# Fitting a helical minibinder to a PF06114 domain protein

The starting design was an 86-residue helical minibinder set against a PF06114 domain protein from Actinomycetaceae, possibly just one domain of it. All structures and binding outcomes here were computed, and none was measured.

Target: MRLVDEAMREGVRVEHARLEGREACWDAASGTVWIDVGLGERAAAAALAHELEHVRRGDTGPQRLGVERLIDEHVARRFIDPGWYARAESLVGPDPDLIADELDLPPWVVEAWQRWVRWGSLTMRPPFRSSVLPSKF

Starting binder: MELEELLEAIEGMSLEELLELAARAKSDGDERAYYATMYQAARKAFEKDPERALSILRELFERNADFSWSARLLYYQVELFIEENR

Structure prediction before any mutation:
Amino acid sequence: MRLVDEAMREGVRVEHARLEGREACWDAASGTVWIDVGLGERAAAAALAHELEHVRRGDTGPQRLGVERLIDEHVARRFIDPGWYARAESLVGPDPDLIADELDLPPWVVEAWQRWVRWGSLTMRPPFRSSVLPSKF
Amino acid sequence: MELEELLEAIEGMSLEELLELAARAKSDGDERAYYATMYQAARKAFEKDPERALSILRELFERNADFSWSARLLYYQVELFIEENR
Repeated sequence: MRLVDEAMREGVRVEHARLEGREACWDAASGTVWIDVGLGERAAAAALAHELEHVRRGDTGPQRLGVERLIDEHVARRFIDPGWYARAESLVGPDPDLIADELDLPPWVVEAWQRWVRWGSLTMRPPFRSSVLPSKF
Repeated sequence: MELEELLEAIEGMSLEELLELAARAKSDGDERAYYATMYQAARKAFEKDPERALSILRELFERNADFSWSARLLYYQVELFIEENR
């Protein structure tokens, strides 16, 4: 499903502006997700997906770091195919900045993806349908 | 052969061809070719012999002192498959 269609389903406007120091934000009062005009296409898509998670959650203000990390991991699983990741990692190694350049994504997306893998590898075998995992989509 | 060309070439290789190529890459000290080829070998082995896929991935993970997140993920996916299909 396209992110534009998802925004429409949530009843939110998507606007672009200079956000100075932020990639995006959700303004519940105006019903608007703002995206920084300086972002490339894939970075803007990732930022929009992140804000749409706040919209779906009903968030109206700043969230705890743990919540933000879970949202980031959910977005990362959406934007990073394991096969694409494996190819990038083969070419440039595991440095998330180098992988991000290879995948044309912001580094925070790759960092979140690696954190998701690390979490599963350190604590228990991840079941396909376990609610123990931070993000499942 | 450039690494990008290698990655495309190995997609069509049999498990035996992949293991032969990995052995040559290892002998040549070409760590990136070794990684890519062994990872693909694990994927190929998984199709018929999940235990062999784990063996390949253990070797790959231990040899690459830098963390290999893709190999780690595949390893856990293969383990889960084995558990569910005992």

The binder's helix 5 lay across two target helices. Its Trp69, Arg72 and Leu73 gathered around target Val117, while the backbone at binder positions 69 and 70 and the Ser70 side chain hydrogen-bonded to target Glu89. From helix 1, binder Leu3 and Leu7 rested on target Leu91. From helix 3, binder Arg32 bonded to that leucine's backbone, Tyr35 bonded to target Glu89, and Tyr39 covered target Ala86.

Each variant was built on the current lead, initially this design, and compared with it. All edits were in the binder.

## Helices 3 and 5 against the target helices

Leu3→Trp + Leu73→Phe had an unfavorable predicted effect on binding. Trp3 still sat on target Leu91. Phe73 kept the leucine's contacts with target Pro82, Trp113 and Val117 and added Trp116 and Phe128, but binder Tyr35 lost touch with target Glu89 and Ser90. Broader packing at one position did not ensure a better design.

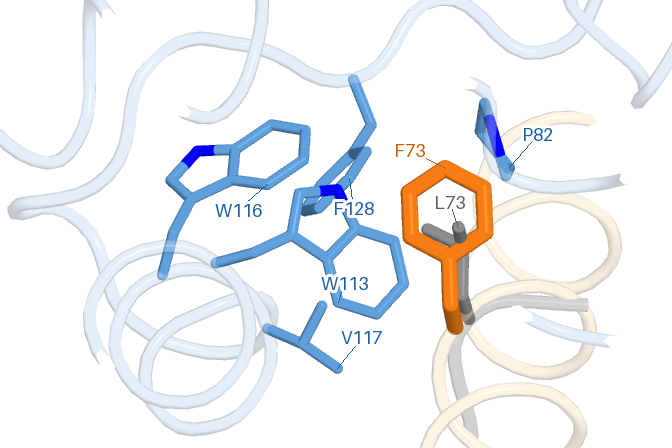
Leu73→Phe beside target Pro82, Trp113, Trp116, Val117 and Phe128, with the old side chain gray, the new one orange and target residues blue. Dashes in these pictures mark polar contacts in a single prediction; only those that persist from model to model count as bonds in the text.

For Arg32→Trp + Tyr39→Phe + Phe67→Ile + Ser70→Ile, the computed consequence for complex formation was a large loss. The binder could not be placed reliably. Isoleucine cannot replace Ser70's side-chain hydrogen bond to target Glu89, and tryptophan is a bulky substitute for Arg32 at the target backbone, so either may have contributed.

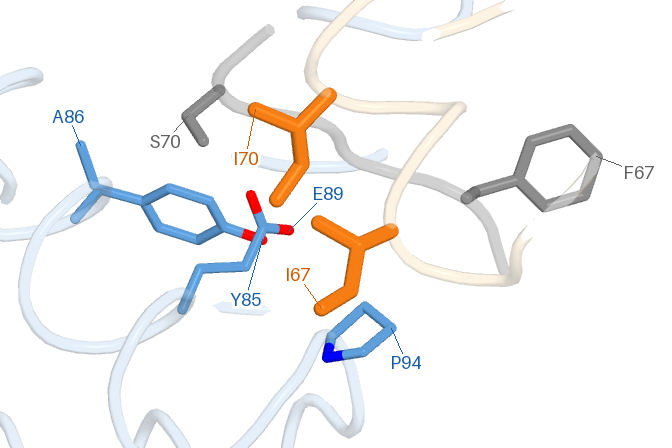
Ser70→Ile and Phe67→Ile, laid onto the lead's pose near target Tyr85, Ala86, Glu89 and Pro94.

With Arg32→Asn + Tyr35→Trp + Leu80→Ile + Glu83→Lys, recognition of the target was expected to deteriorate. The binder shifted, and Ile80 met target Met124 instead of Pro126. Asn32, probably too short, no longer reached the backbone of target Leu91, and neither Trp35 nor Lys83 made lasting contact. A new salt bridge from binder Glu4 to target Arg87 apparently did not compensate.

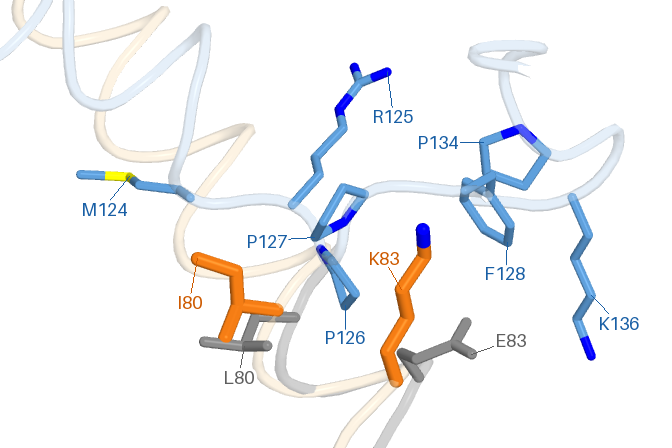
Leu80→Ile and Glu83→Lys with target Met124, Pro126, Phe128 and Lys136.

Tyr35→Phe + Leu73→Tyr was predicted to favor binding, and this variant became the current lead. Tyr73 added target Trp116 to the contacts with Pro82, Trp113 and Val117, a largely nonpolar patch that plausibly suited a broad ring. Phe35 gave up the hydrogen bond to target Glu89, while binder Ser68 gained one. The edits arrived together, so neither could claim the improvement alone.

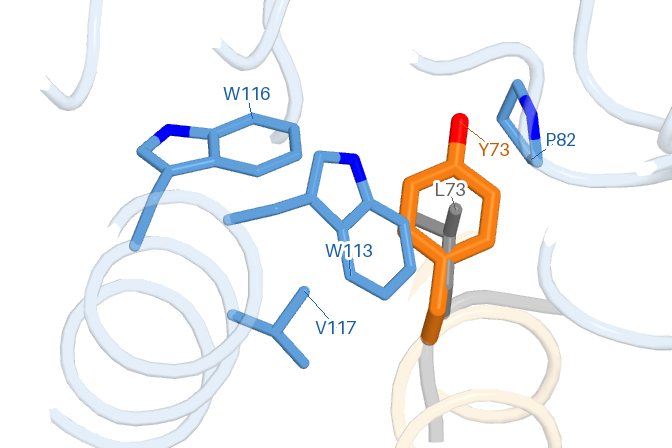
Leu73→Tyr among target Pro82, Trp113, Trp116 and Val117.

Arg58→Glu + Tyr76→Ala made little difference to modelled complex formation, and the lead stayed. Position 58 was off the interface with either charge. Tyr76 had only grazed target Ser121 in the lead, and Ala76 grazed Met124 in a shifted pose, suggesting that the ring had contributed little here.

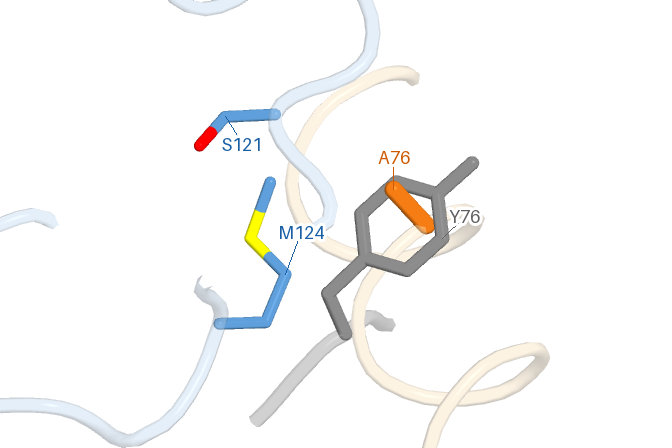
Tyr76→Ala near target Ser121 and Met124.

## The surface around target Glu89 and Ser90

Given Leu7→Tyr + Ser70→Arg + Arg72→Trp + Gln77→Ile, predicted recognition deteriorated sharply, leaving no trustworthy pose. Ser70 had fitted against target Tyr85 and Ala86 while bonding to Glu89. Arginine complements glutamate in charge but may have been too large for that space. The larger rings at positions 7 and 72, previously against target Leu91 and Val117 respectively, were also suspects.

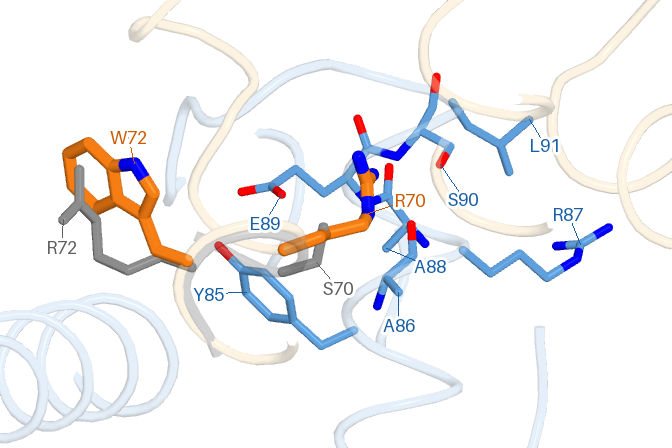
Ser70→Arg and Arg72→Trp, laid onto the lead's pose, with target Tyr85, Ala86, Glu89 and Ser90.

Ala36→Asp + Tyr76→Thr was computed to be strongly unfavorable for binding. Asp36 turned a glancing contact with target Ser90 into a hydrogen bond, Thr76 only brushed target Ser121, and the binder moved. Since position 76 had tolerated alanine, the aspartate seemed the likelier cause, perhaps because one hydrogen bond could not repay the cost of partly burying a charge.

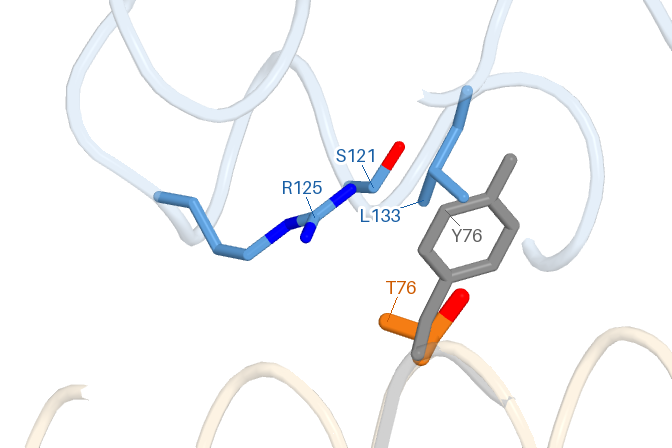
Tyr76→Thr near target Ser121, Arg125 and Leu133, with the old binder laid onto the new pose.

The predicted consequence of Arg32→Phe + Tyr39→Asn + Ser68→Asn + Phe81→Gly was a heavy loss in complex formation. No dependable arrangement emerged. Phenylalanine cannot donate Arg32's hydrogen bond to target Leu91, and the edits also altered the binder's contact points for target Ala86 and Glu89. Gly81, away from the target, may have loosened helix 5.

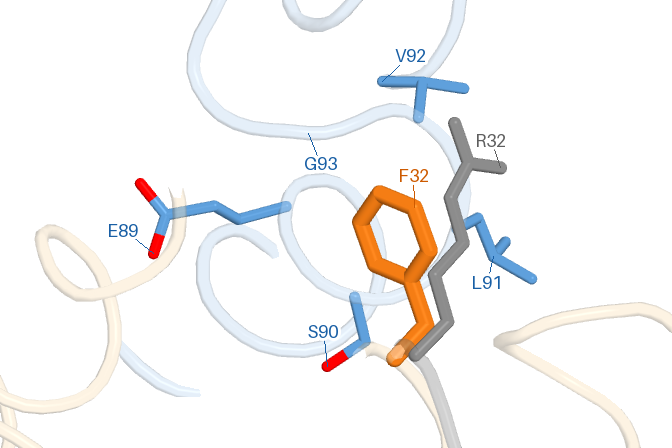
Arg32→Phe, laid onto the lead's pose beside target Glu89, Ser90 and Leu91.

Under Tyr39→Lys + Gln77→Arg, recognition of the target was expected to decline. Lys39 formed a salt bridge with target Glu89 and a hydrogen bond to Ser90, but the ring's packing on Ala86 was gone and the pose changed. Arg77 made no persistent contact. Nonpolar cover for target Ala86 may have been worth more than the new polar bonds.

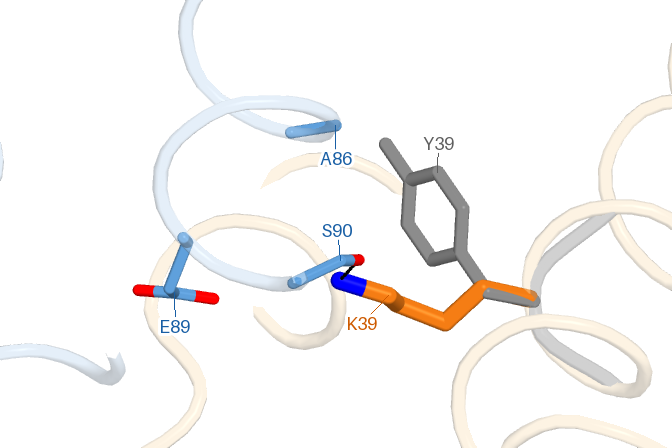
Tyr39→Lys with target Ala86, Glu89 and Ser90, the old binder laid onto the new pose.

## The target's tail and the Trp113 patch

Glu11→Lys + Ser27→Asp + Ala36→Val + Tyr73→Leu had a markedly unfavorable modelled effect on binding. Leu73 touched the same target residues as the tyrosine, and Lys11 and Asp27 stayed clear. Val36 reached target Phe137 and binder Arg43 bonded to the backbone of target Ser135, but binder Leu7 came away from target Ser90 and Leu91. Extra bulk at position 36 may have displaced it.

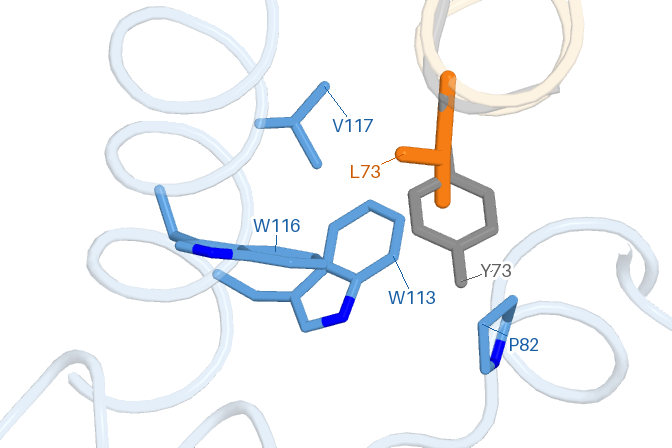
Tyr73→Leu among target Pro82, Trp113, Trp116 and Val117.

Phe46→Met + Phe81→Tyr brought no real change in computed complex formation and was not kept. Neither position held steady contact before or after. Binder Ser68 lost its hydrogen bond to target Glu89, which suggested that this bond was dispensable.

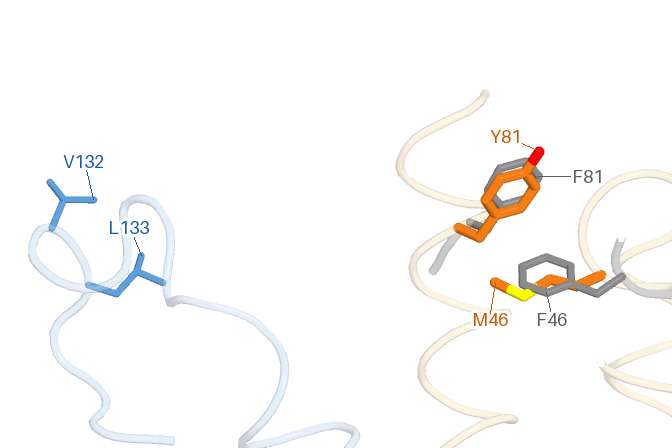
Phe46→Met and Phe81→Tyr with target Val132 and Leu133.

With Arg43→Met + Arg72→Pro + Val78→Met + Glu84→His, predicted recognition fell steeply. Of the edited residues, only Arg72 had been in steady contact, lying against target Val117, and Pro72 lost that packing. Proline also lacks the backbone NH that a helix uses, so it may have distorted helix 5.

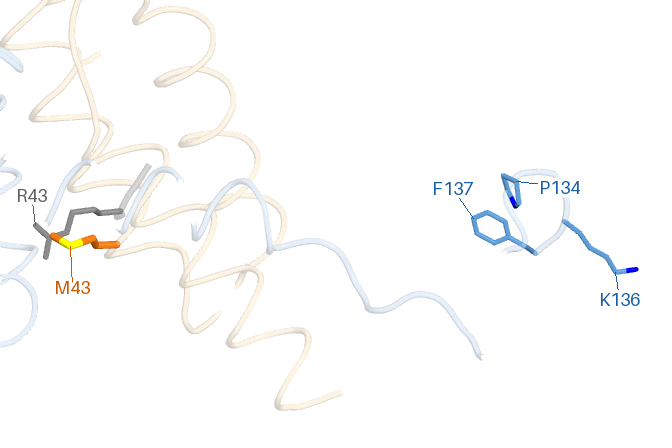
Arg43→Met near target Pro134, Lys136 and Phe137.

Glu11→Phe + Arg43→Val + Ser68→Asn + Tyr73→Ile was predicted to be very unfavorable for binding. The model found no convincing placement. Positions 11 and 43 had not been steady contacts, whereas Ser68 had bonded to target Glu89 and Tyr73 had covered the Trp113 patch. A short, branched isoleucine might fit that patch poorly, though the cause could not be isolated.

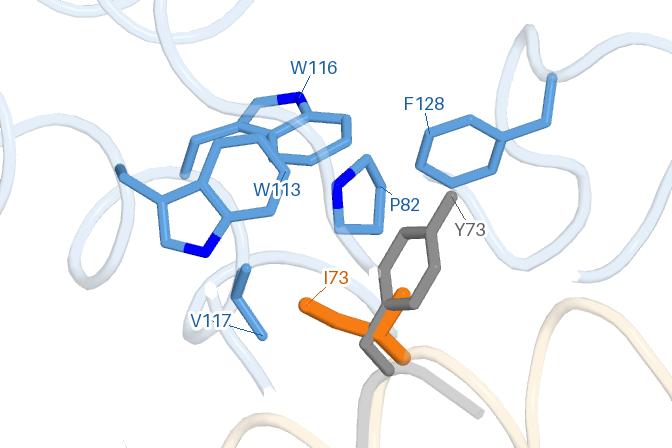
Tyr73→Ile with target Pro82, Trp113, Trp116, Val117 and Phe128.

## The start of helix 5

For Leu3→Met + Phe67→Ala + Trp69→Val + Glu79→Arg, the modelled consequence for complex formation was a gain, making this variant the current lead. Val69 released target Arg118 but kept the packing on Tyr85, Gln114 and Val117 and the backbone bond to Glu89. Met3 touched target Ser90 as well as Leu91, Ala67 skimmed target Glu89 and Pro94, and Arg79 skimmed target Met124. Binder Arg32 added a bond to the backbone of target Ser90, while Ser68 lost its bond to target Glu89. Trimming the large rings may have let the binder settle better, although no edit was tested alone.

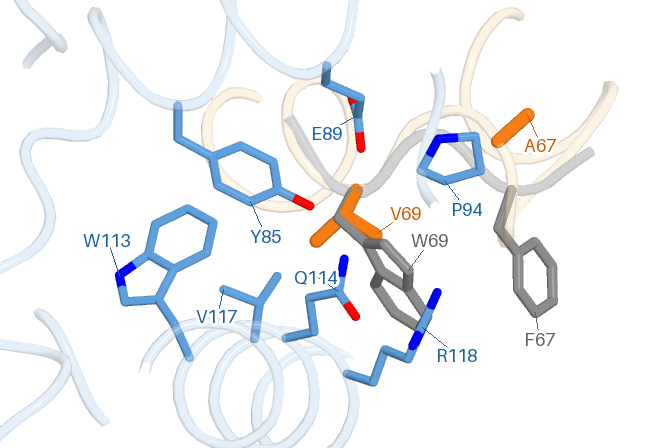
Trp69→Val and Phe67→Ala with target Tyr85, Glu89, Pro94, Gln114, Val117 and Arg118.

Given Glu11→Lys + Val69→Pro + Tyr73→Leu + Leu80→Phe, recognition was expected to weaken. In this lead, Glu11 formed a salt bridge with target Lys136, which the charge reversal removed. Pro69 lost target Val117 and, having no backbone NH, the bond to Glu89. Leu73 kept the tyrosine's partners, and Phe80 traded target Arg129 for Pro126. Binder Ser68 regained its bond to target Glu89, apparently without offsetting the losses.

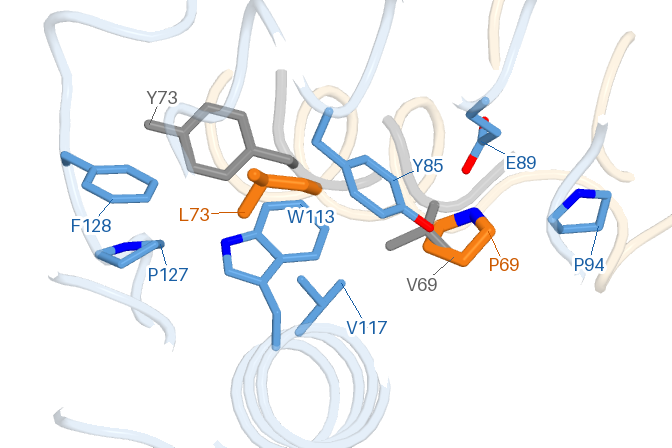
Tyr73→Leu and Val69→Pro with target Tyr85, Glu89, Trp113, Val117 and Phe128.

Val69→Lys + Gln77→Leu had a strongly unfavorable computed effect on binding. Lys69 retained the backbone bond to target Glu89 but lost Val117. Gln77 in this lead bonded to the backbone of target Phe128 and lay against Phe128 and Val132, and leucine, with no polar group, kept none of this. Either loss could have mattered.

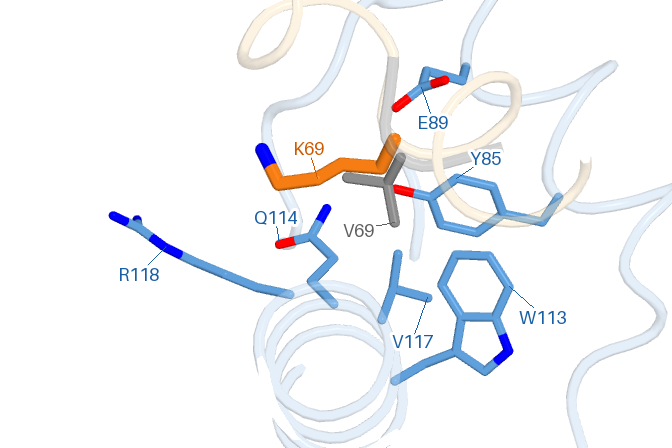
Val69→Lys with target Tyr85, Glu89, Gln114 and Val117.

Ala67→Trp + Tyr73→Leu was predicted to cause a large loss in complex formation. Trp67 did not keep even the alanine's light contact with target Glu89 and Pro94. Leu73 lost target Phe128, and binder Ser70 slipped off target Tyr85. A bulky loop residue and a smaller side chain at 73 may together have unseated helix 5.

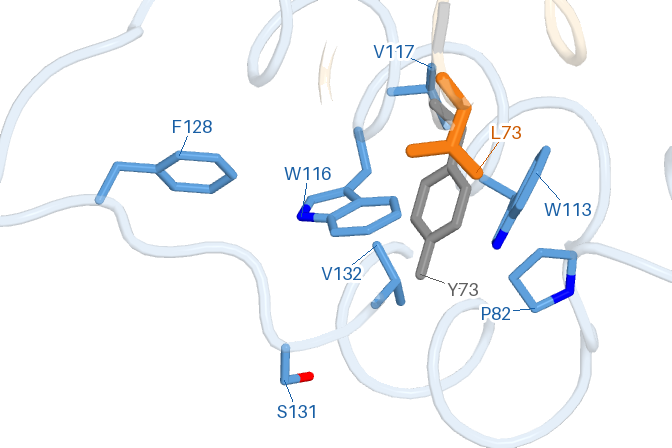
Tyr73→Leu with target Pro82, Trp113, Val117 and Phe128.

## The middle of helix 5

With Arg72→Gln + Gln77→Asp, modelled recognition of the target deteriorated. Arg72 had packed against target Val117 and Arg118, which the shorter glutamine only brushed. Asp77 merely grazed target Val132, and its carboxylate could not donate a hydrogen bond to the Phe128 backbone. Binder Ser68 bonded to target Glu89 and binder Tyr76 touched target Gly120, seemingly too little in exchange.

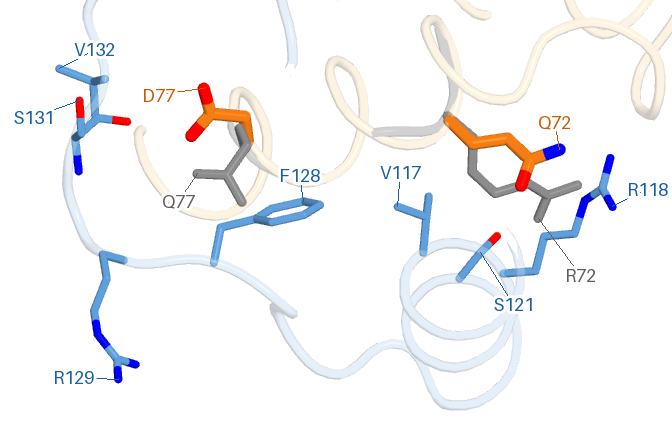
Gln77→Asp and Arg72→Gln with target Val117, Arg118, Phe128 and Val132.

Ala36→Ile + Arg72→Tyr + Leu74→Met + Tyr76→Val was predicted to be highly unfavorable for binding. Tyr72 kept target Val117 and exchanged Arg118 for a hydrogen bond to Ser121. Met74 left target Leu133 and Pro134 for Phe137, and Val76 moved from target Ser121 to Met124. Ile36 pressed on target Ser90 while binder Leu7 lost target Arg87, again hinting that bulk at position 36 disturbed helix 1.

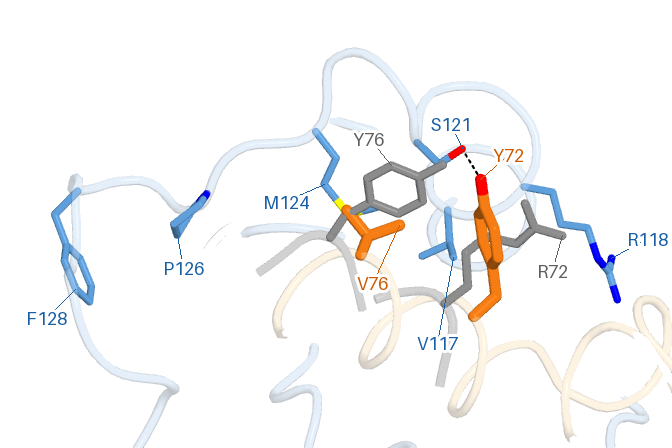
Arg72→Tyr and Tyr76→Val with target Val117, Arg118, Ser121 and Met124.

## What this target wants

The best design carried Leu3→Met + Tyr35→Phe + Phe67→Ala + Trp69→Val + Leu73→Tyr + Glu79→Arg. Its predicted binding was far better than the starting design's, and its interface was modelled with confidence.

Final binder: MEMEELLEAIEGMSLEELLELAARAKSDGDERAYFATMYQAARKAFEKDPERALSILRELFERNADASVSARYLYYQVRLFIEENR

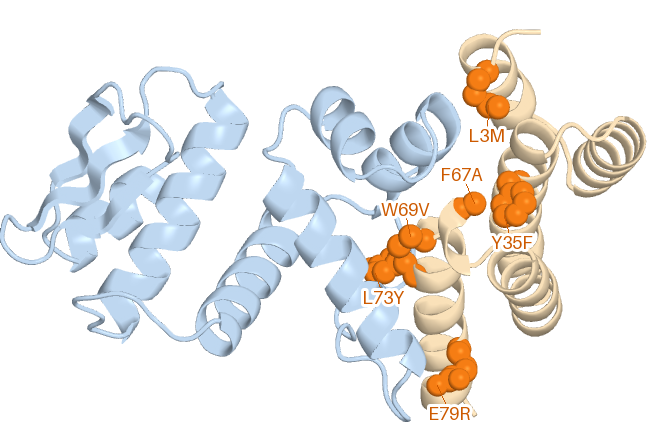
The final complex, with the target pale blue, the binder pale orange and side chains that differ from the start as orange spheres.

Most positions were never edited alone, so these preferences are inferences. The predictions favor an interface carried by binder helix 5. Position 69 suits a compact nonpolar residue that reaches target Val117 and leaves its backbone NH available to Glu89. Position 70 suits a small hydrogen-bond donor, serine, for the same glutamate. Further along, they favor a long arginine at 72 across target Val117 and Arg118, tyrosine at 73 on the Trp113 patch, leucine at 74 against target Leu133 and Pro134, and glutamine at 77 for the target's Phe128 backbone.

Beside that helix, the predictions favor binder Met3 and Leu7 on target Leu91, binder Arg32 bonding to the target backbone there, and binder Tyr39 covering target Ala86 and Phe137. In the final model, binder Glu11, Asp66 and Glu84 paired with target Lys136, Arg118 and Arg129, respectively.

The predictions argue against enlarging binder Ala36, Ala67 or Ser70, putting proline into helix 5, replacing Tyr73 with leucine or isoleucine, and giving up nonpolar packing just to add a hydrogen bond or salt bridge.